Q: How can an antibody grip a surface crowded with arginine and lysine, whose charged tips sit on long, greasy stems? The target is the HTH LytTR-type domain of VV1_0503, an uncharacterized response regulatory protein from Vibrio vulnificus.

Target sequence: IPCIGHNRIVIMATESVECAYSDISGVHVRSASQTASTQLTLKVLEEKTSLVRCHRQYLISIKAISEIKLLENGLAEIITKTGFEVPVSRRYLKLLKEMLGL

Starting antibody Fv: VH: EVQLVQSGAEVKKPGSSVKVSCKASGYTSDDDVYSWVRQAPGQGLEWMGEIAPDIDLTYYAQKFQGRVTITADESTSTAYMELSSLRSEDTAVYYCARGDLRDFVLDYWGQGTLVTVSS VL: NFMLTQPHSVSESPGKTVTISCTRSSGSISSPNLQWYQQRPGSAPTTVIYRGSNRPSGVPDRFSGSIDSSSNSASLTISGLKTEDEADYYCQSYDLYEEIYVFGGGTKLTVL

Structure prediction before any mutation:
Amino acid sequence: IPCIGHNRIVIMATESVECAYSDISGVHVRSASQTASTQLTLKVLEEKTSLVRCHRQYLISIKAISEIKLLENGLAEIITKTGFEVPVSRRYLKLLKEMLGL
Amino acid sequence: EVQLVQSGAEVKKPGSSVKVSCKASGYTSDDDVYSWVRQAPGQGLEWMGEIAPDIDLTYYAQKFQGRVTITADESTSTAYMELSSLRSEDTAVYYCARGDLRDFVLDYWGQGTLVTVSS
Amino acid sequence: NFMLTQPHSVSESPGKTVTISCTRSSGSISSPNLQWYQQRPGSAPTTVIYRGSNRPSGVPDRFSGSIDSSSNSASLTISGLKTEDEADYYCQSYDLYEEIYVFGGGTKLTVL
């Protein structure tokens, strides 16, 4: 995944990525060791990588999931292996449970 | 500057459908979201649903699931909201509003379309 | 999902300060931060505060937004009230998990 650093492009290995997310400042890719910005969209990242959408603003690596924290009314939140919190929208929760064999 | 221009007022009979258009002009982005919000006479704002055209996803409020269809035509920069099985309580001003996938702000609003449902 | 509760109406004299509250029923008031819209009679809403405390260009600095985490509420404060501020005001947030927008019931501001 090409990412933007100071005066360079940093290539982040896809297998090291825990999640990708977007906010008003752009699209961010998080690994265990760093977070970097990319010019790729979440749509492109979803298409070109094994990351799966769990929210309109978030993609997650299934293998990076440490916990699924159960919330009220059958809702959930992901905790990654590095402790990062990722929301799961209701529309994606069923699919995510299926991918995990739950 | 973004402007949202909606189709004109409509009078409908119970049991029929209405389709309101919302044409955007000015800058557009792959992250654009078009929401539909209605306001019954003397009442507050009620969010109905939205479309994110670039990722081909629609989101509907549970109250309207099954009765509302939101679509977009990117070639004309126009979003549409169709509400079926109309009832008198569907009489309202229907607004389109544009936001961004990356945040939750509705920063551009159309002028509103009055839909009156009467027998 | 959660609800946003606003007072039905508030009133105050020109030149004075008014505060309109918005209380979130469950989940954090700042997850995500909320917006405030002004709606004059017969007009579409316009944004006066976004993402908790930011003013769009063209909105006077006498409009301000704040968050009180202990009461799980937000406030819109309008100082130096003018008769043109008479309008309905709505707070709005987003349910991250249901993926829906949530509006408060609205507050009618009267400037006497």
């Amino acid at each position: 995944i090409p990412c933007i650093g100071h005066n360079r492009i940093v290539i982040m290995a896809t297998e090291s990525v825990e999640c990708a997310y977007s906010d008003i400042s752009g699209v961010h890719v998080r690994s265990a060791s760093q977070t970097a910005s990319t010019q790729l969209t979440l749509k492109v990242l979803e298409e070109k990588t094994s990351l799966v959408r769990c929210h309109r603003q978030y993609l997650i690596s299934i293998k990076a999931i440490s916990e699924i924290k159960l919330l009220e009314n059958g809702l959930a939140e992901i905790i990654t292996k590095t402790g990062f919190e990722v929301p799961v929208s209701r529309r994606y929760l069923k699919l995510l449970k299926e991918m995990l064999g739950l | 500057e973004v402007q949202l221009v909606q189709s004109g007022a409509e009078v409908k009979k119970p049991g029929s459908s209405v389709k309101v258009s919302c044409k955007a002009s000015g800058y557009t982005s792959d992250d654009d979201v078009y929401s539909w919000v209605r306001q019954a006479p003397g009442q507050g704002l009620e969010w109905m649903g939205e479309i994110a055209p670039d990722i081909d996803l629609t989101y509907y409020a549970q109250k309207f699931q099954g009765r509302v269809t939101i679509t977009a035509d990117e070639s004309t920069s126009t979003a549409y909201m169709e509400l079926s099985s109309l009832r008198s309580e569907d009489t309202a001003v229907y607004y389109c509003a544009r936001g961004d996938l990356r945040d939750f702000v509705l920063d551009y609003w159309g002028q509103g379309t009055l839909v009156t449902v009467s027998s | 999902n959660f609800m946003l509760t606003q007072p039905h109406s508030v009133s105050e004299s020109p030149g004075k300060t008014v505060t309109i509250s918005c209380t979130r029923s469950s989940g954090s008031i700042s997850s995500p931060n909320l917006q405030w819209y002004q709606q004059r009679p017969g007009s579409a809403p316009t944004t006066v505060i976004y993402r908790g405390s930011n003013r769009p260009s063209g909105v006077p600095d006498r409009f301000s937004g704040s968050i009180d985490s202990s009461s799980n509420s937000a406030s819109l404060t309008i100082s130096g009230l003018k008769t043109e501020d008479e309008a309905d005001y709505y707070c709005q947030s987003y349910d991250l998990y249901e993926e829906i927008y949530v509006f408060g019931g609205g507050t009618k501001l009267t400037v006497l």

A: Such side chains offer both charge pairing and nonpolar contact. All structures and outcomes here are computed, with no experimental confirmation. Numbering is sequential along each chain; binder residues are marked heavy or light, and the rest are the target's.

Q: Tighter or looser binding after heavy T58K, heavy F104Q and light Y97F?

A: Tighter, by prediction, so this variant becomes the incumbent, the design to beat. Heavy Q104 replaces a ring lying against target R56 and Q57 with a hydrogen bond to Q57. Heavy K58 keeps the backbone hydrogen bond with R91, and light F97 still rests on L71, L75 and P87. No single mutation can be credited.

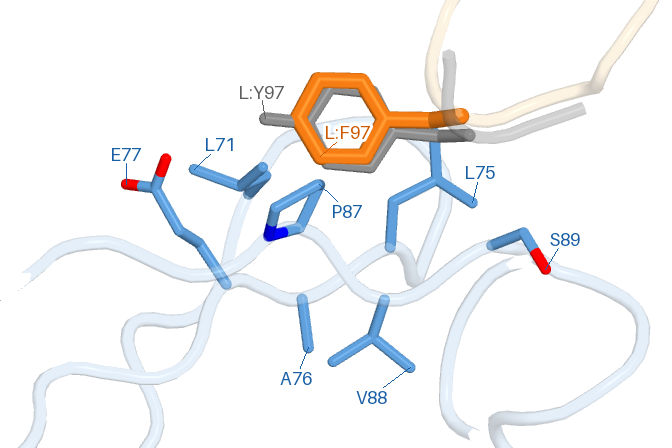
Light Y97F near target L71, L75 and P87, with the old side chain gray, the new one orange and target residues blue. These views use one predicted model apiece and draw its polar contacts as dashes; some don't hold up in repeat predictions, and the text doesn't count them.

Q: Briefly: heavy D54W, L57D, Y59S and R102T, and binding?

A: They are predicted to impair it greatly. The original residues reach target K43, R91, R56, D23, I24 and Q57. The variant has no reliable placement, so its contacts are unknown.

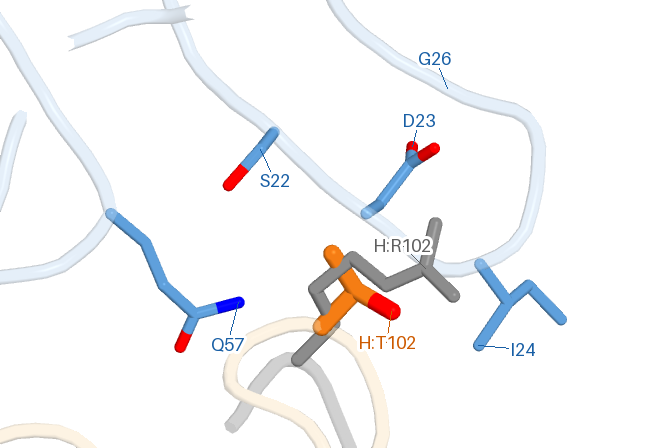
Heavy R102T near target S22, D23, I24 and Q57.

Q: In the computational model, does light E98Y tighten or loosen the complex?

A: It loosens the modelled complex sharply. Light E98 lies along target R90 and forms a salt bridge, which neutral tyrosine cannot do. Losing that charge pair is a likely cause, though the new arrangement is uncertain.

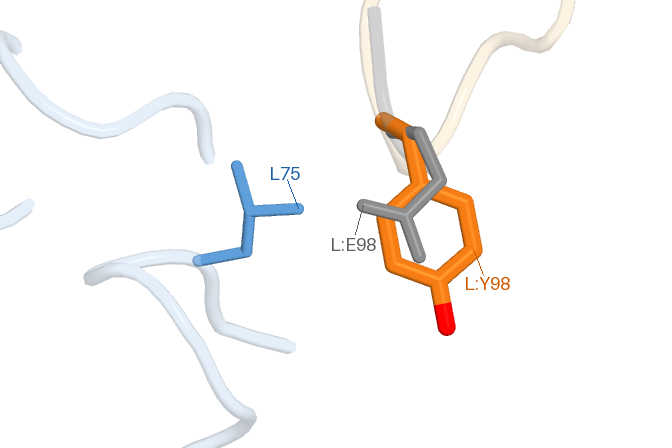
Light E98Y with target L75, the old binder overlaid on the new pose.

Q: Assume heavy D100T, L101I, R102A and D103T are introduced. Is binding predicted to drop?

A: No, it is predicted to stay about level, and the incumbent stays. Both threonines add backbone hydrogen bonds with target R56, and heavy I101 remains against it. Heavy A102 trades contact with I24 for S22 while keeping the backbone bond with Q57. The added bonds bring no clear net gain.

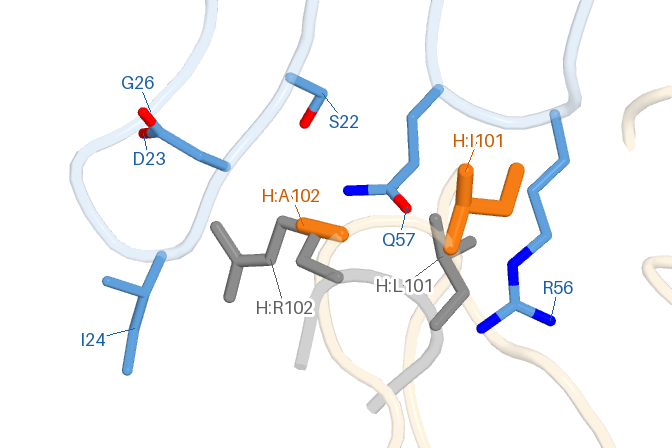
Heavy R102A and L101I near target S22, D23, R56 and Q57.

Q: Tighter or looser after light Y94F?

A: Tighter in the prediction, and the mutation is carried forward. Tyrosine both touches and hydrogen-bonds to target R56; phenylalanine keeps only the ring contact. Perhaps the hydroxyl costs more to strip of water than its bond repays.

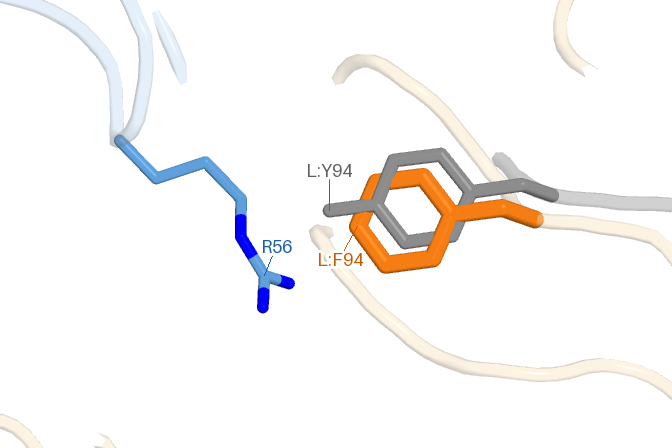
Light Y94F beside target R56.

Q: Briefly: heavy A52I, L57A and L101I with light F97Y, and binding?

A: Little predicted effect, so none is kept. Heavy I52 reaches target R56, where alanine has no stable contact, and heavy A57 settles against R91, which leucine only grazes. Heavy I101 touches R56 as leucine does, and the restored hydroxyl of light Y97 bonds to E77. These gains leave the flat result unexplained.

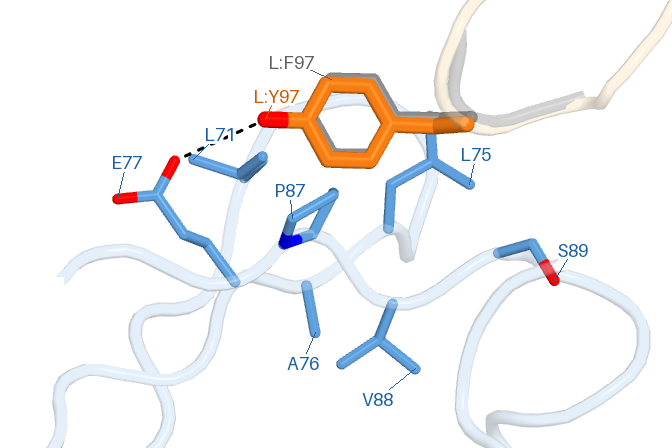
Light F97Y near target L71, L75, E77 and P87.

Q: In the model, do heavy A52I, L57A and K58T with light F97Y tighten or loosen the complex?

A: They tighten the modelled complex greatly, making this the incumbent. Again heavy I52 meets target R56, heavy A57 meets R91 and light Y97 bonds to E77. Light E99 also gains a salt bridge with R56.

Unlike the previous variant, this one keeps heavy L101 and restores heavy T58, and either difference could matter. Threonine preserves the backbone bond with R91 while removing a positive charge, which plausibly suits a basic surface.

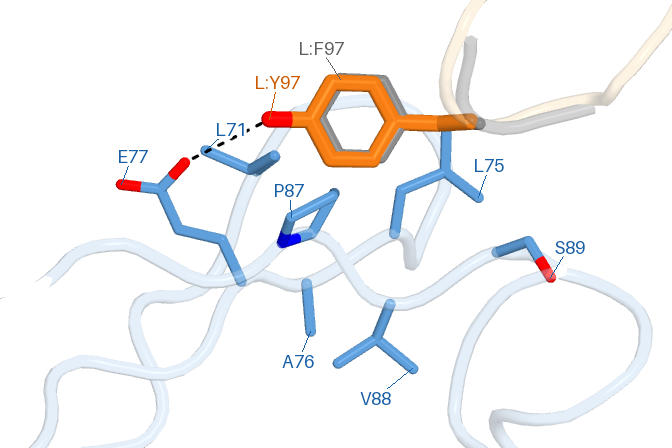
Light F97Y with target L71, L75, E77 and P87 around it.

Q: Assume heavy D54Q, D56K and Y59D are introduced with light L96T. Is binding predicted to drop?

A: Yes, it is predicted to drop steeply. In the incumbent, heavy D54 pairs with target K43, heavy D56 brushes R91, heavy Y59 lies against R56 and R91, and light L96 touches P87. No dependable pose emerges for the variant, but losing a charge partner and nonpolar surface could both hurt.

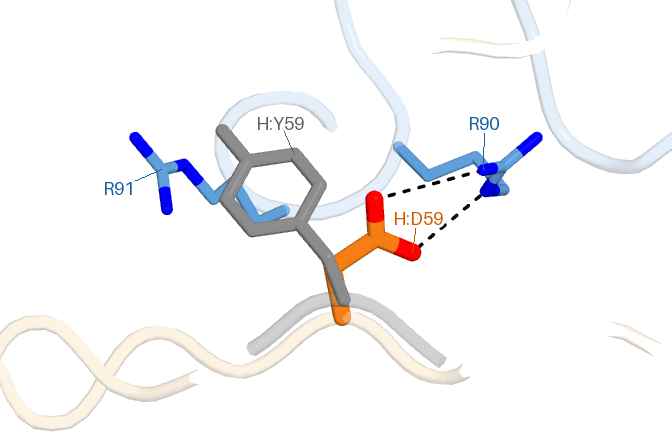
Heavy Y59D with target R90 and R91, the old binder overlaid on the new pose.

Q: Tighter or looser after heavy L101I, D103S and Q104N?

A: Looser, as modelled. Heavy I101 gives up leucine's contact with target R56 for a backbone bond with Q57, and heavy S103 retains little of aspartate's contact with I24. Heavy N104 bonds to Q57, which glutamine only skims. Heavy Y59 also leaves R56, so the new bonds may not repay the lost packing.

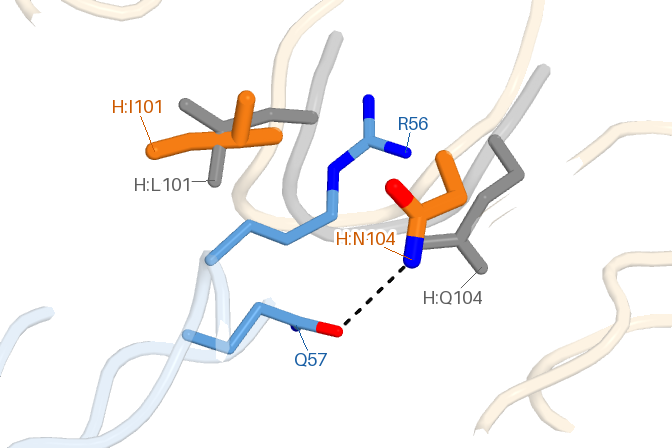
Heavy L101I and Q104N beside target R56 and Q57.

Q: Briefly: heavy D54Q and L101N with light R51F and L96R, and binding?

A: They impair predicted binding severely. Heavy Q54 has a backbone bond with target K43 in place of the salt bridge. Heavy N101 adds hydrogen bonds to R56, light R96 adds one to Y58, and light F51 keeps the contact with I24. However, heavy I52 and Y59 come away from R56, and heavy A57 from R91, suggesting a weakened hold by the second heavy loop.

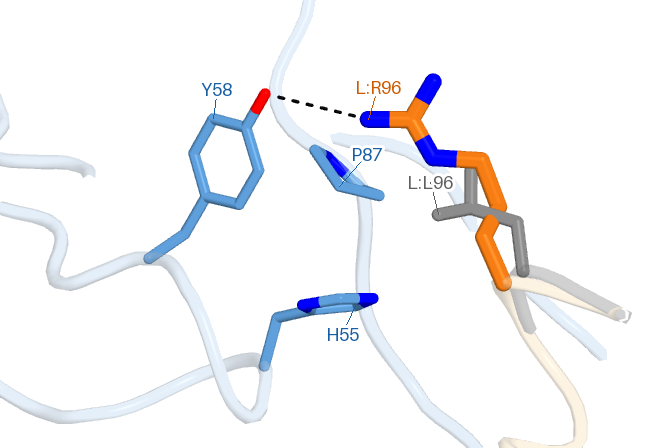
Light L96R near target H55, Y58 and P87.

Q: In the model, does heavy R102A alone tighten or loosen the complex?

A: It loosens the modelled complex greatly. Alanine keeps arginine's contacts with target S22, D23 and Q57, so those do not explain it. Attraction to acidic D23 may matter, as may the lost bond between light Y97 and E77. Yet the same mutation is tolerated in an earlier incumbent alongside three neighbouring changes, so its cost appears to depend on context.

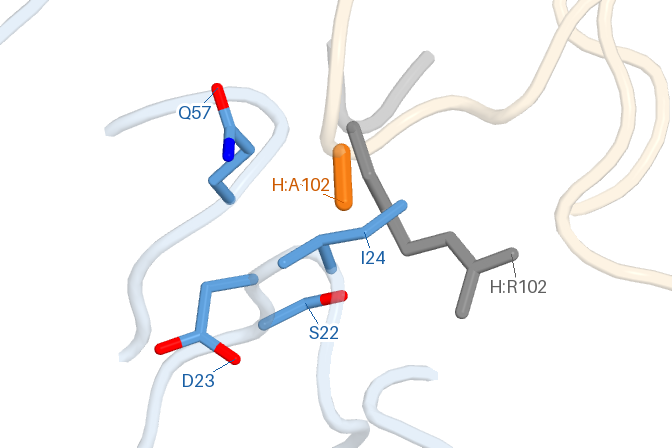
Heavy R102A near target S22, D23, I24 and Q57.

Q: Assume heavy P53L, L101I and R102A are introduced together. Is binding predicted to drop?

A: Yes, a large drop is predicted. Heavy L101 and R102 touch the target in the incumbent, while heavy P53 has no consistent contact but may shape its loop. The variant cannot be placed reliably, leaving the cause open.

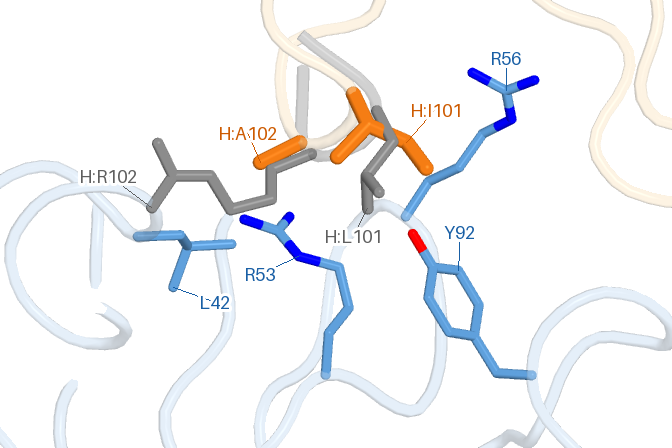
Heavy R102A and L101I with target L42, R53, R56 and Y92, the old binder overlaid on the new pose.

Q: Tighter or looser after light L96Y?

A: Much looser, by prediction. The backbone bond with target H55 survives, but the side chain leans on H55 instead of P87. Heavy D54 loses its salt bridge with K43, and heavy A57 and Y59 lose contact with R91 and R56 respectively. The larger ring may shift how the whole antibody sits.

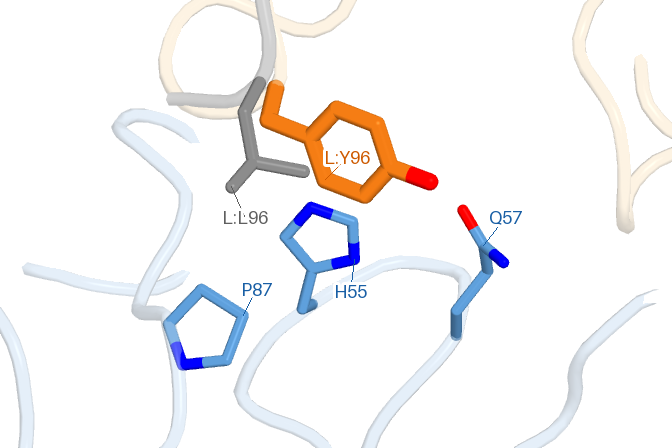
Light L96Y near target H55, Q57 and P87.

Q: Briefly: heavy A57D and L101R with light Y97W, and binding?

A: They are expected to impair it badly. Heavy D57 leaves target R91 to bond with Y92. Heavy R101 abandons R56 and brings a positive charge near R53, probably a repulsive pairing. Light W97 keeps the nonpolar contacts but bonds to the A76 backbone instead of E77. The K43 salt bridge also disappears, and the blame cannot be divided.

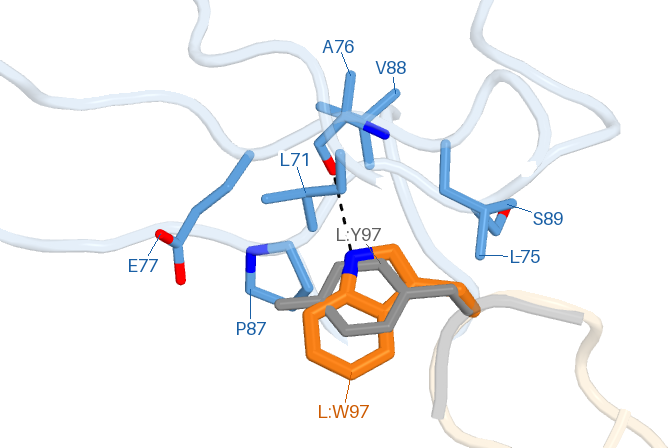
Light Y97W near target L71, L75, A76, E77 and P87.

Q: In the model, do heavy I55W, D100I and L101W with light F94E tighten or loosen the complex?

A: They loosen the modelled complex drastically. In the incumbent, heavy I55 rests on target R53, heavy L101 and light F94 flank R56, and heavy D100 has no lasting contact. Two tryptophans might crowd the site, but the new pose is too uncertain to tell.

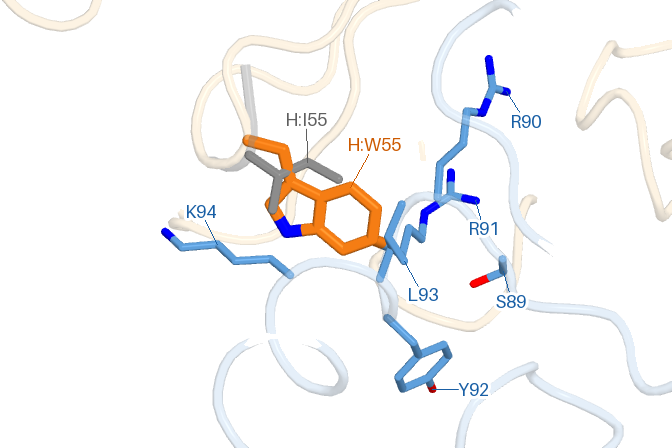
Heavy I55W with target R90, R91 and Y92, the old binder overlaid on the new pose.

Q: Which design comes out best overall?

A: The incumbent, which differs from the start by heavy A52I, L57A and F104Q and light Y94F. It is predicted to bind far better than the start, with moderate confidence in the modelled interface.

Its sequence: VH: EVQLVQSGAEVKKPGSSVKVSCKASGYTSDDDVYSWVRQAPGQGLEWMGEIIPDIDATYYAQKFQGRVTITADESTSTAYMELSSLRSEDTAVYYCARGDLRDQVLDYWGQGTLVTVSS VL: NFMLTQPHSVSESPGKTVTISCTRSSGSISSPNLQWYQQRPGSAPTTVIYRGSNRPSGVPDRFSGSIDSSSNSASLTISGLKTEDEADYYCQSFDLYEEIYVFGGGTKLTVL

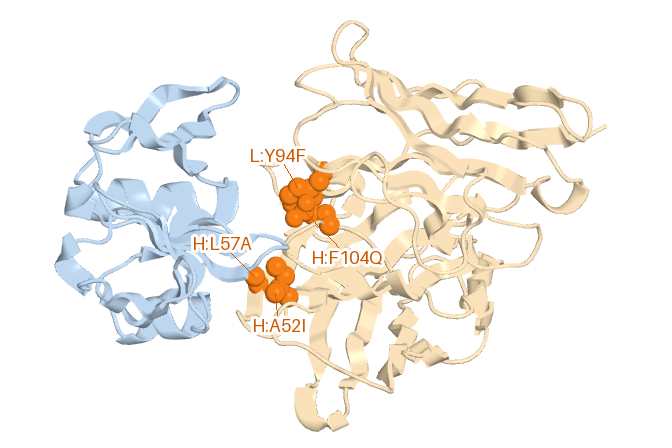
The whole final complex, with the target pale blue, the binder pale orange and side chains that differ from the start as orange spheres.

Q: What does this target want from a binder?

A: The predictions favor acids facing its positive charges: heavy E50 and light E99 at target R56, heavy D54 at K43, and light E98 at R90, the only one of these changed alone. They also favor nonpolar side chains around R56, supplied by heavy I52, Y59 and L101 and light F94.

The best model places small heavy A57 and neutral heavy T58 by R91, light L96 on P87, and heavy R102 by S22 and D23. Light Y97 covers L71, L75 and P87 while bonding to E77.

The predictions argue against removing the paired acids, putting a bulky ring at light 96 or trimming heavy R102 alone. More tentatively, since those mutations come in groups, they disfavor adding positive charge near the target's arginines and trading close packing for extra hydrogen bonds.